# Fitting a nanobody to a DUF2314 domain

The starting design was a nanobody (VHH) modelled against the strands and loops of a DUF2314 domain-containing protein from Variovorax paradoxus.

Target sequence: MHFELDDGEALHEEAPETFYIPPREQRANLQPGQLAKLVFRIEHDETVDVERMWVIVEEVTATGYVGSLNSQPVSTDELQIGALVPFGPEHIIQIYDDE

Starting nanobody: QVQLVETGGGLVQAGGSLRLSCVASGGLTLNYFAGWFRQAPGKERDFVAGITGVLGRTYYQDSVKGRFTISRDNAKNTVYLQMNSLKPEDTAVYYCKAISLTRYGPLGLLIVWGRGTLVTVSS

The predicted pose of the binder on its target:
Amino acid sequence: MHFELDDGEALHEEAPETFYIPPREQRANLQPGQLAKLVFRIEHDETVDVERMWVIVEEVTATGYVGSLNSQPVSTDELQIGALVPFGPEHIIQIYDDE
Amino acid sequence: QVQLVETGGGLVQAGGSLRLSCVASGGLTLNYFAGWFRQAPGKERDFVAGITGVLGRTYYQDSVKGRFTISRDNAKNTVYLQMNSLKPEDTAVYYCKAISLTRYGPLGLLIVWGRGTLVTVSS
């Protein structure tokens, strides 16, 4: 099983009137315990599935974040809730408002 | 009813210590995420320290590493922040945040903030 994260900034640039993402300063300033939605491109067998899934930020790193998967993928059992996912501000398509 | 309640704030001299406690109740657990945040006057709320996952990995903002220690007592449903070598810049309202699993609510999670406890560090 293999997955990649789609670049949400690139998706916005390709469709600016229909694909919206939070401002860069919000995406670059997450703290542990916040939730971000990412676009997973999951390759298994001869298919590729795209799933938008939430991660909980666990660590802020010099290059971005490490989060833990909070959604169970529907397309595979090989990626489980709690899996660690490195990601950057460019991968974030939504931030959960928990205030 | 679901609550997080912080205690232990107060006035302390620079170089002193305080221990904050945060008790979860009403079915809220601390085993998915529990953490401390702080907000100084005129500033946004900033992360201080957190315990994540069942394994209890800990994370600290750089400015508090070596001075603050987060710990969790699951039997008492309580998270602690031991704050040593306090500085005036640590002055803030400290908030507890918890995330627990539930089969209800958004994302299958219950996300709760405490009301806050004031810590004032005088020089």
């Amino acid at each position: 099983m293999h997955f990649e994260l789609d670049d949400g900034e690139a998706l916005h640039e390709e469709a600016p009137e229909t694909f919206y993402i939070p401002p860069r300063e919000q995406r670059a300033n997450l703290q542990p315990g916040q939730l971000a939605k990412l676009v997973f491109r999951i390759e298994h067998d001869e298919t590729v599935d795209v799933e938008r899934m939430w991660v909980i930020v666990e660590e802020v790193t010099a290059t971005g974040y490490v989060g833990s998967l909070n959604s169970q993928p529907v397309s595979t059992d090989e990626l489980q809730i709690g899996a660690l996912v490195p990601f950057g501000p460019e991968h974030i398509i939504q931030i959960y408002d928990d205030e | 009813q679901v609550q997080l309640v912080e205690t232990g704030g107060g006035l302390v001299q620079a170089g002193g210590s305080l221990r904050l406690s945060c008790v979860a109740s009403g079915g809220l657990t601390l085993n998915y995420f529990a953490g401390w945040f702080r907000q100084a006057p005129g500033k946004e709320r900033d992360f201080v320290a957190g315990i994540t996952g069942v394994l209890g990995r800990t994370y600290y903002q750089d400015s508090v590493k070596g001075r603050f220690t987060i710990s969790r007592d699951n039997a008492k449903n309580t998270v602690y922040l031991q704050m040593n070598s306090l500085k005036p810049e640590d002055t803030a309202v400290y908030y507890c945040k918890a995330i627990s699993l539930t089969r209800y609510g958004p994302l299958g999670l219950l996300i709760v903030w405490g009301r806050g406890t004031l810590v004032t560090v005088s020089s």

All structures and outcomes described here were computed by a predictive model, not measured, and real binding may differ. Numbering runs sequentially along each chain rather than by an antibody scheme.

In the binder's CDR1, Tyr32 rested on target Ile56, and Phe33 on target Pro32 and Gly33. In CDR2, Thr52 and Tyr59 met target Glu58. CDR3 spanned target Gly33, Trp54, Ile56, Asn70 and Tyr96, and its Lys97 formed a salt bridge with target Asp98. The framework added contacts through Arg45, Phe47 and Trp113. Each trial mutated the best design so far, called the template, and was judged against it.

## CDR2 and CDR3 at target Glu58 and Asn70

Trial 1 made T52Y, replacing a threonine that lay against target Glu58. Introducing it was predicted to lower binding, and the template stayed. No reliable pose emerged, perhaps because a tyrosine ring needed more room than this site offered.

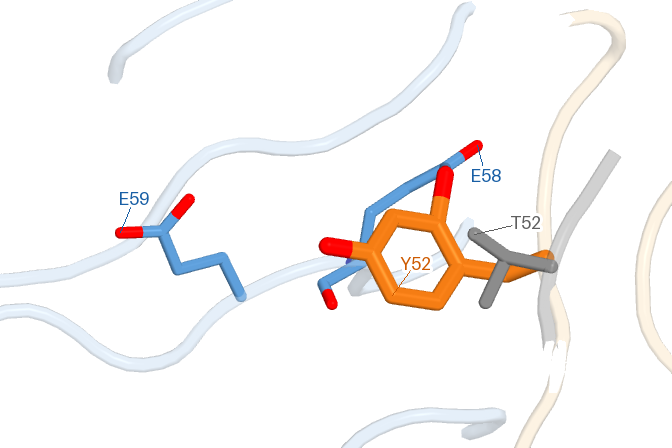
T52Y beside target Glu58 and Glu59, with the old side chain gray, the new one orange and target residues blue. Each close-up shows one of several predicted models, with close polar atoms joined by dashes; the text follows the consensus of the predictions, so the two can differ.

Trial 2 combined T52A+L101A+L109S. Thr52 had touched target Glu58 and Leu109 target Asn70, while Leu101 had no steady partner. The computed effect on binding was a large improvement, and this became the template. Ala52 kept its contact, Ala101 reached target Ile81, and Ser109 hydrogen-bonded to target Asn70. Binder Tyr32 shifted to target Ile81, and binder Arg45 lost a salt bridge. A hydroxyl plausibly suited the asparagine's amide better than leucine had, but no single mutation could be credited.

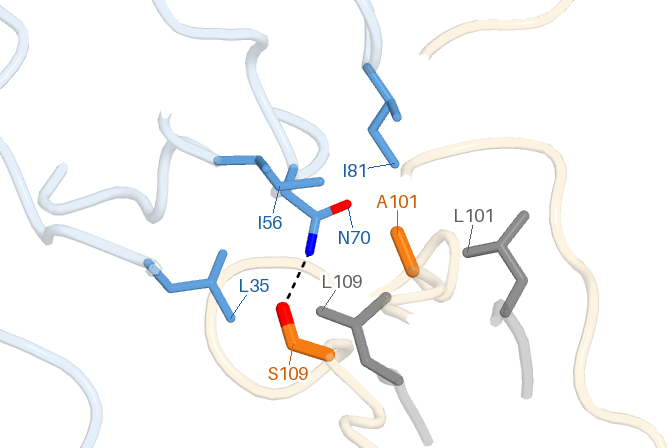
L109S and L101A with target Leu35, Ile56, Asn70 and Ile81.

Trial 3 made Y59K+S109W+I111F. Tyr59 had hydrogen-bonded to target Glu58 and Ser109 to target Asn70, and Ile111 had leaned on target Leu35, Tyr96 and Asp98. With these mutations, the nanobody was expected to bind far worse. It could not be placed reliably; lost hydroxyls or crowding by the larger rings may have been responsible.

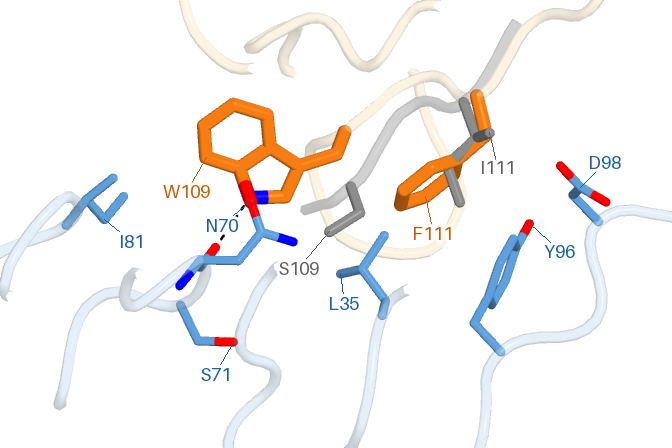
I111F and S109W with target Leu35, Asn70, Tyr96 and Asp98.

## CDR1 and CDR3 around target Gly33 and Leu35

Trial 4, F33E, replaced the ring covering target Pro32, Gly33 and Ile56. With the binder carrying it, predicted affinity fell sharply. No convincing pose remained, probably because this largely nonpolar patch could not compensate for burying a charge.

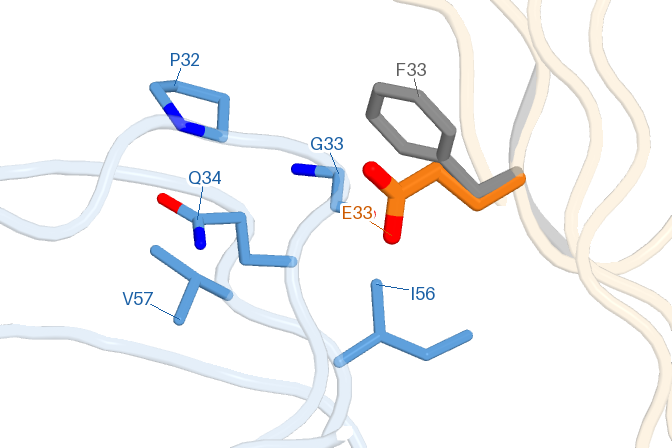
F33E, laid onto the earlier design's pose, near target Pro32, Gly33 and Ile56.

Trial 5 paired S100L+I111V. Ser100 had only grazed target Asn70, and Ile111 had contacted target Leu35, Tyr96 and Asp98. Introducing the pair raised predicted binding, and both mutations entered the template. Val111 retained target Tyr96 and Asp98, while binder Leu100 and Thr102 gained backbone hydrogen bonds to target Asn70. Main-chain gains suggested a better-seated loop, which either mutation could have produced.

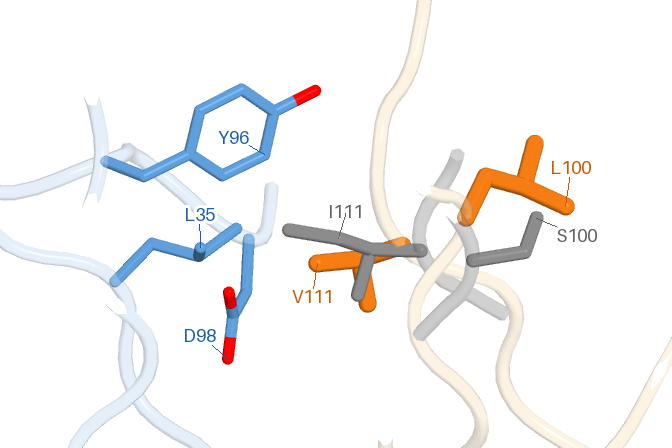
I111V and S100L with target Leu35, Tyr96 and Asp98.

Trial 6 made I99L+T102V. Ile99 had nestled against target Gly33, Leu35 and Ile56, and Thr102 had shared backbone hydrogen bonds with target Asn70 and Gln72. The modelled effect on binding was a large reduction, with no dependable pose. Both mutations roughly preserved size, so altered branching at 99 or the missing hydroxyl at 102 may have mattered.

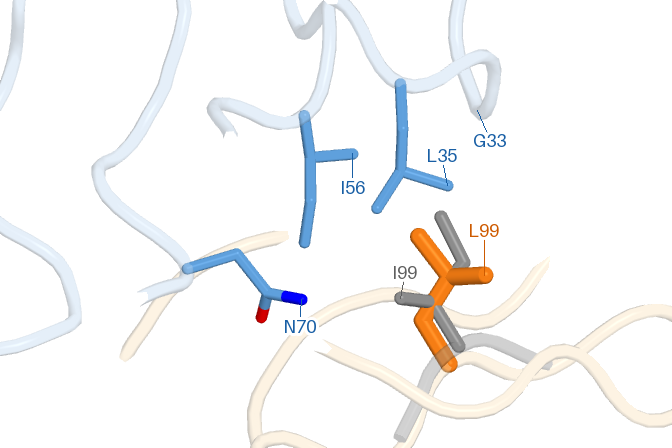
I99L among target Gly33, Leu35, Ile56 and Asn70.

## The CDR2 salt bridge and the CDR3 backbone

Trial 7 made R57S+L110E. Arg57 had formed a salt bridge with target Glu58. Leu110 had lain against target Leu35, Trp54 and Tyr96, with a backbone hydrogen bond to the last. So mutated, the nanobody was predicted to bind far worse. Neither new residue held a contact, and binder Leu100 and Thr102 lost their bonds to target Asn70. The broken charge pair, a carboxylate facing hydrophobic residues, or both could explain this.

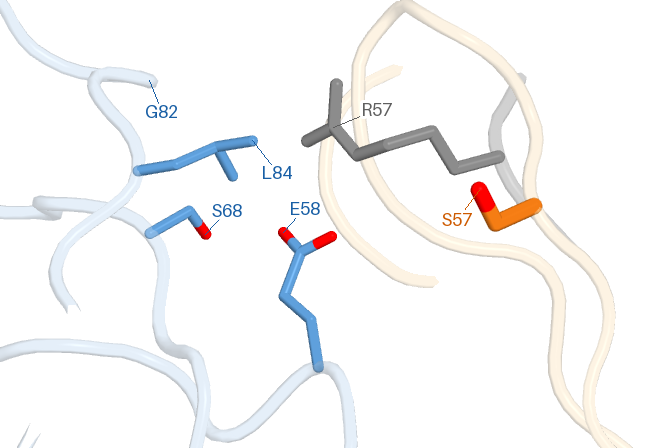
R57S with target Glu58, Ser68, Gly82 and Leu84.

Trial 8, T102N+L110E, changed that same leucine along with the threonine bonded to target Asn70 and Gln72. With both aboard, computed affinity held roughly steady, and the template stayed. Neither new residue kept a stable contact, and binder Leu100 lost its bond to target Asn70, so the contacts did not explain the neutral result.

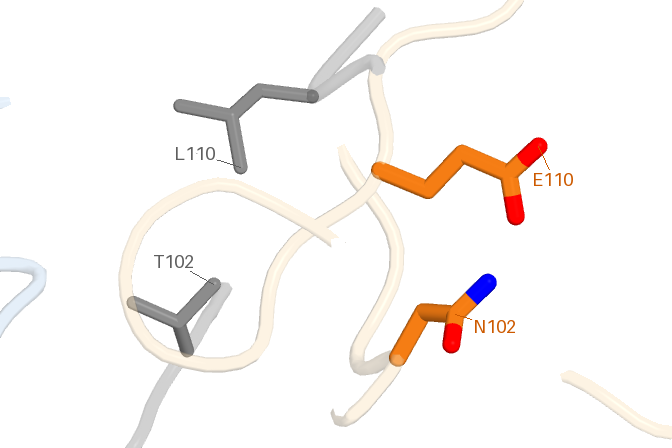
T102N and L110E, with the old binder laid onto the new pose and no target residue near enough to draw.

Trial 9, R57S+T102S, altered the partners of target Glu58 and of target Asn70 and Gln72. Introducing these mutations greatly lowered predicted binding. Ser57 made no lasting contact, Ser102 bonded only to target Asn70, and binder Tyr59 lost its hydrogen bond to target Glu58, although binder Val54 gained contacts. Two large losses sharing R57S implicated the salt bridge without isolating it.

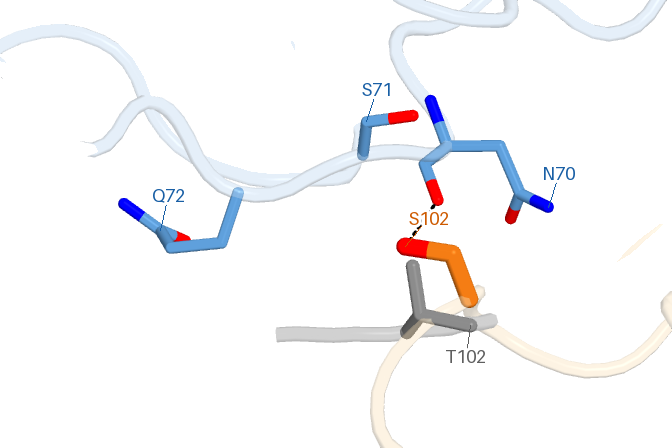
T102S beside target Asn70, Ser71 and Gln72.

Trial 10 made T102Y+L110V, again replacing the threonine at target Asn70 and Gln72 and the leucine at target Leu35, Trp54 and Tyr96. The expected effect on binding was about neutral, and neither mutation was kept. Both positions lost steady contact, leaving this tolerance unexplained.

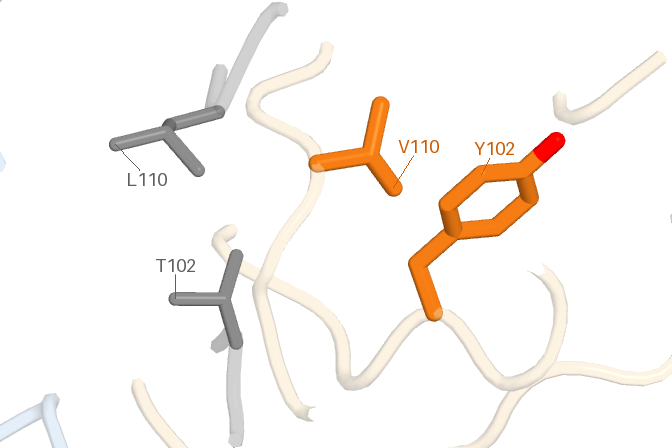
T102Y and L110V, with the old binder laid onto the new pose and no target residue within drawing range.

## Around target Ile81, Ile56 and Tyr96

Trial 11, R103Y, replaced an arginine that merely brushed target Gln72 and Ile81. The mutant was predicted to bind about equally well and was not adopted. Tyr103 found no steady partner, suggesting that this side chain contributed little in this template.

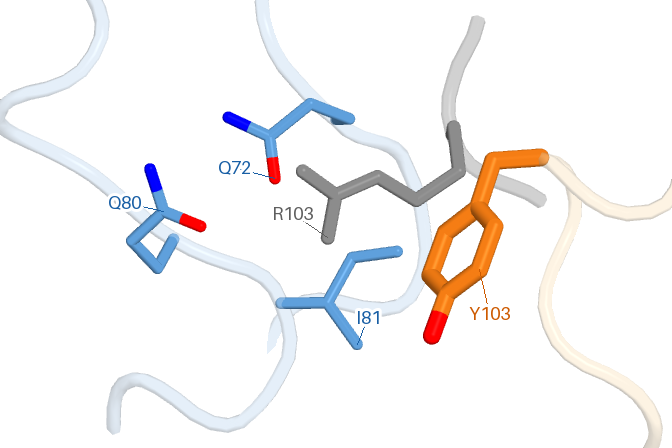
R103Y near target Gln72, Gln80 and Ile81.

Trial 12 combined F33I+I99P+R103K. Phe33 and Ile99 had both covered target Gly33 and Ile56, while Arg103 had skimmed target Gln72 and Ile81. With the binder carrying all three, modelled affinity fell steeply, and no reliable pose appeared. Losing the aromatic ring or constraining CDR3 with proline seemed likelier causes than the mild change at 103.

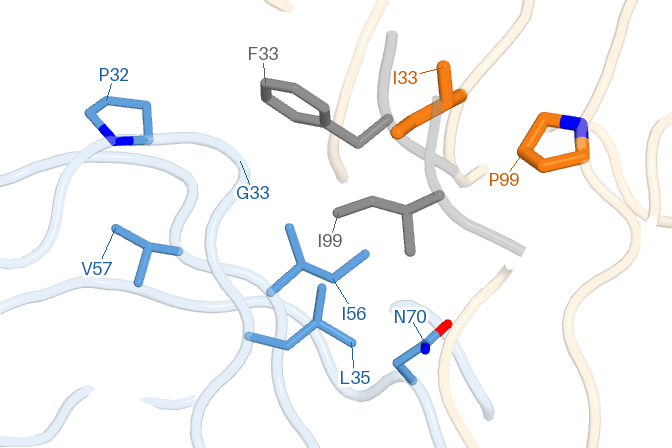
F33I and I99P with target Pro32, Gly33, Leu35 and Ile56.

Trial 13 made R57Y+G108R. Arg57 had paired with target Glu58, and Gly108 had lightly touched target Tyr96. Introducing both was expected to lower binding greatly. The pose became uncertain. Tyrosine could not supply the positive charge, and replacing glycine may also have strained the loop.

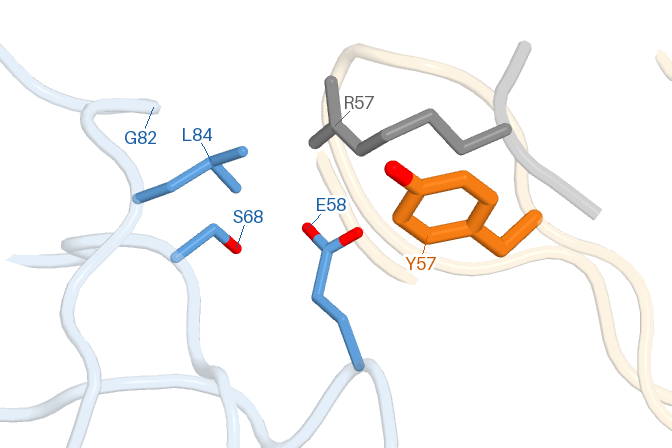
R57Y with target Glu58, Ser68, Gly82 and Leu84.

Trial 14, S109R, changed a serine that by then only grazed target Tyr96. The computed effect on binding was roughly neutral, and serine stayed. Arg109 touched that tyrosine just as lightly, and binder Thr102 gained a hydrogen bond to the backbone of target Asn70. The long side chain probably found room in solvent.

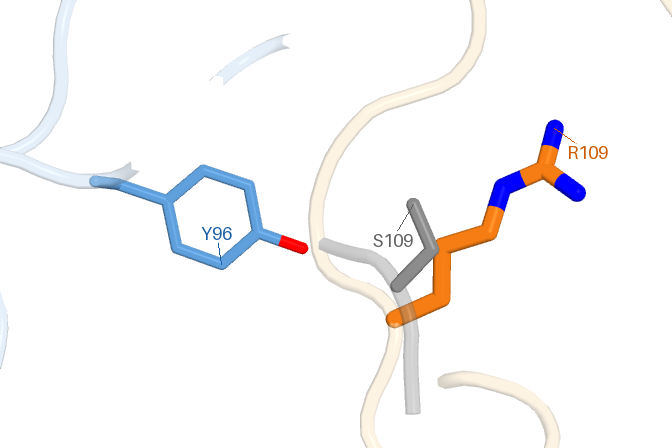
S109R beside target Tyr96.

Trial 15 made Y32F+F33L+Y59K. Tyr32 had rested on target Ile81, Phe33 on target Pro32, Gly33 and Ile56, and Tyr59 on target Glu58 and Glu59. This variant was predicted to bind far worse and had no trustworthy pose. Lysine near two glutamates might seem attractive, but lost aromatic packing may have outweighed any charge benefit.

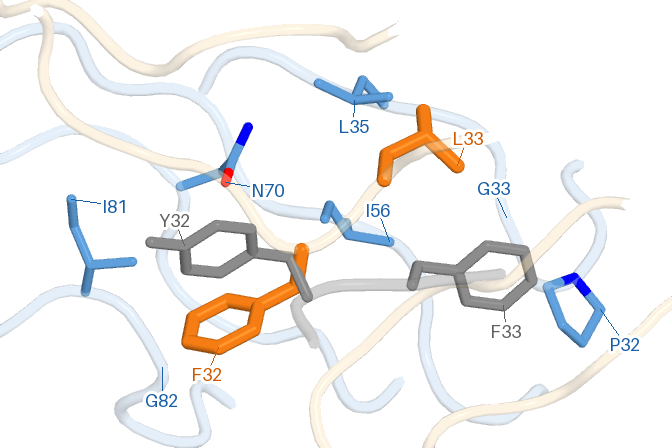
F33L and Y32F with target Pro32, Gly33, Ile56 and Ile81.

## CDR3 along target Asn70 and Trp54

Trial 16 made T102N alone, at the threonine whose backbone bonded to target Asn70 and Gln72. With the binder carrying it, predicted affinity rose, and this became the template. Asn102 kept both backbone bonds and added a hydrogen bond to target Ser71, probably through its amide's longer reach. Binder Arg103 settled on target Ile81, and binder Ser109 bonded to target Tyr96. By comparison, L110E appeared to have cancelled this benefit in trial 8.

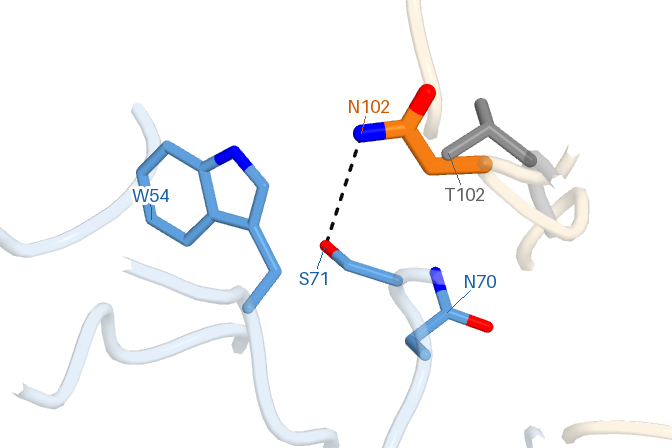
T102N with target Trp54, Asn70 and Ser71.

Trial 17 combined G53L+R103L+L110E. Gly53 had no steady partner, Arg103 had touched target Ile81, and Leu110 had covered target Leu35, Trp54 and Tyr96. Introducing the three sharply lowered modelled binding. None of the new residues held a contact, and binder Leu100 and Asn102 lost bonds to the target's Asn70 loop. Every L110E variant had lost bonds there, suggesting that glutamate unseated CDR3, though the other mutations may have contributed.

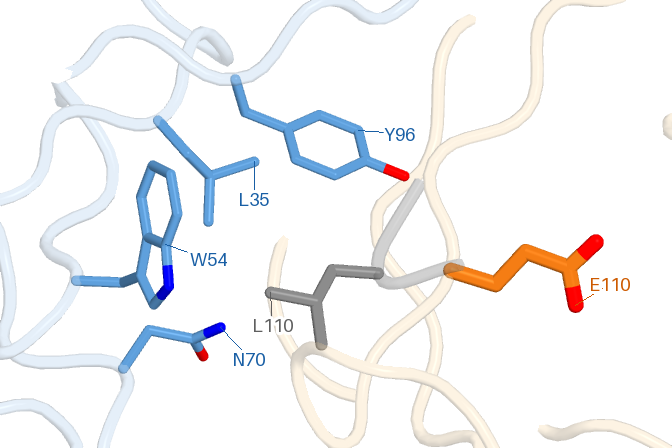
L110E with target Leu35, Trp54, Asn70 and Tyr96.

## The whole interface

The best design came from trial 16 and carried T52A+S100L+L101A+T102N+L109S+I111V. It was predicted to bind far better than the starting nanobody, with a confidently modelled interface.

Final nanobody: QVQLVETGGGLVQAGGSLRLSCVASGGLTLNYFAGWFRQAPGKERDFVAGIAGVLGRTYYQDSVKGRFTISRDNAKNTVYLQMNSLKPEDTAVYYCKAILANRYGPLGSLVVWGRGTLVTVSS

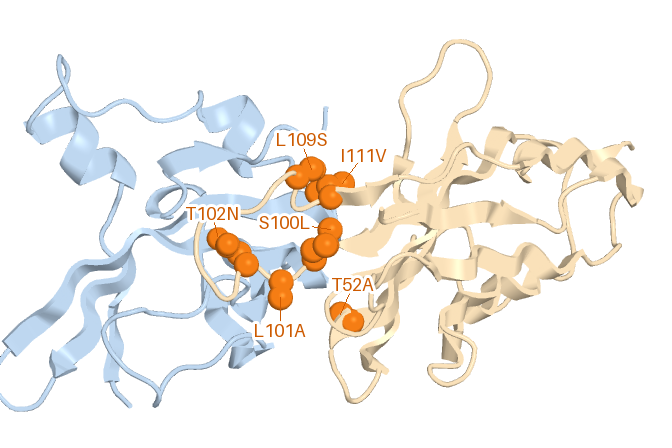
The final complex, with the target pale blue, the binder pale orange and side chains that differ from the start as orange spheres.

The predictions favored hydrophobic cover over target Pro32, Gly33, Leu35, Trp54 and Ile56, supplied by the binder's aromatic Phe33 and aliphatic Ile99 and Leu110. Binder Tyr32, Phe47 and Val111 extended the packing. The preferred design met target Glu58 with a positive Arg57 and a hydrogen-bonding Tyr59, and target Asp98 with Lys97. Along target Asn70 to Gln72, the predictions favored backbone bonds from binder positions 100 and 102, reinforced by asparagine at 102. They also favored a small residue at binder position 52 and accepted polar ones at 109.

The clearest things to avoid in the binder were a bulky ring at 52 and negative charge at 33 or 110. Replacing Arg57, Tyr59 or Ile99 also accompanied large predicted losses, though always alongside other mutations.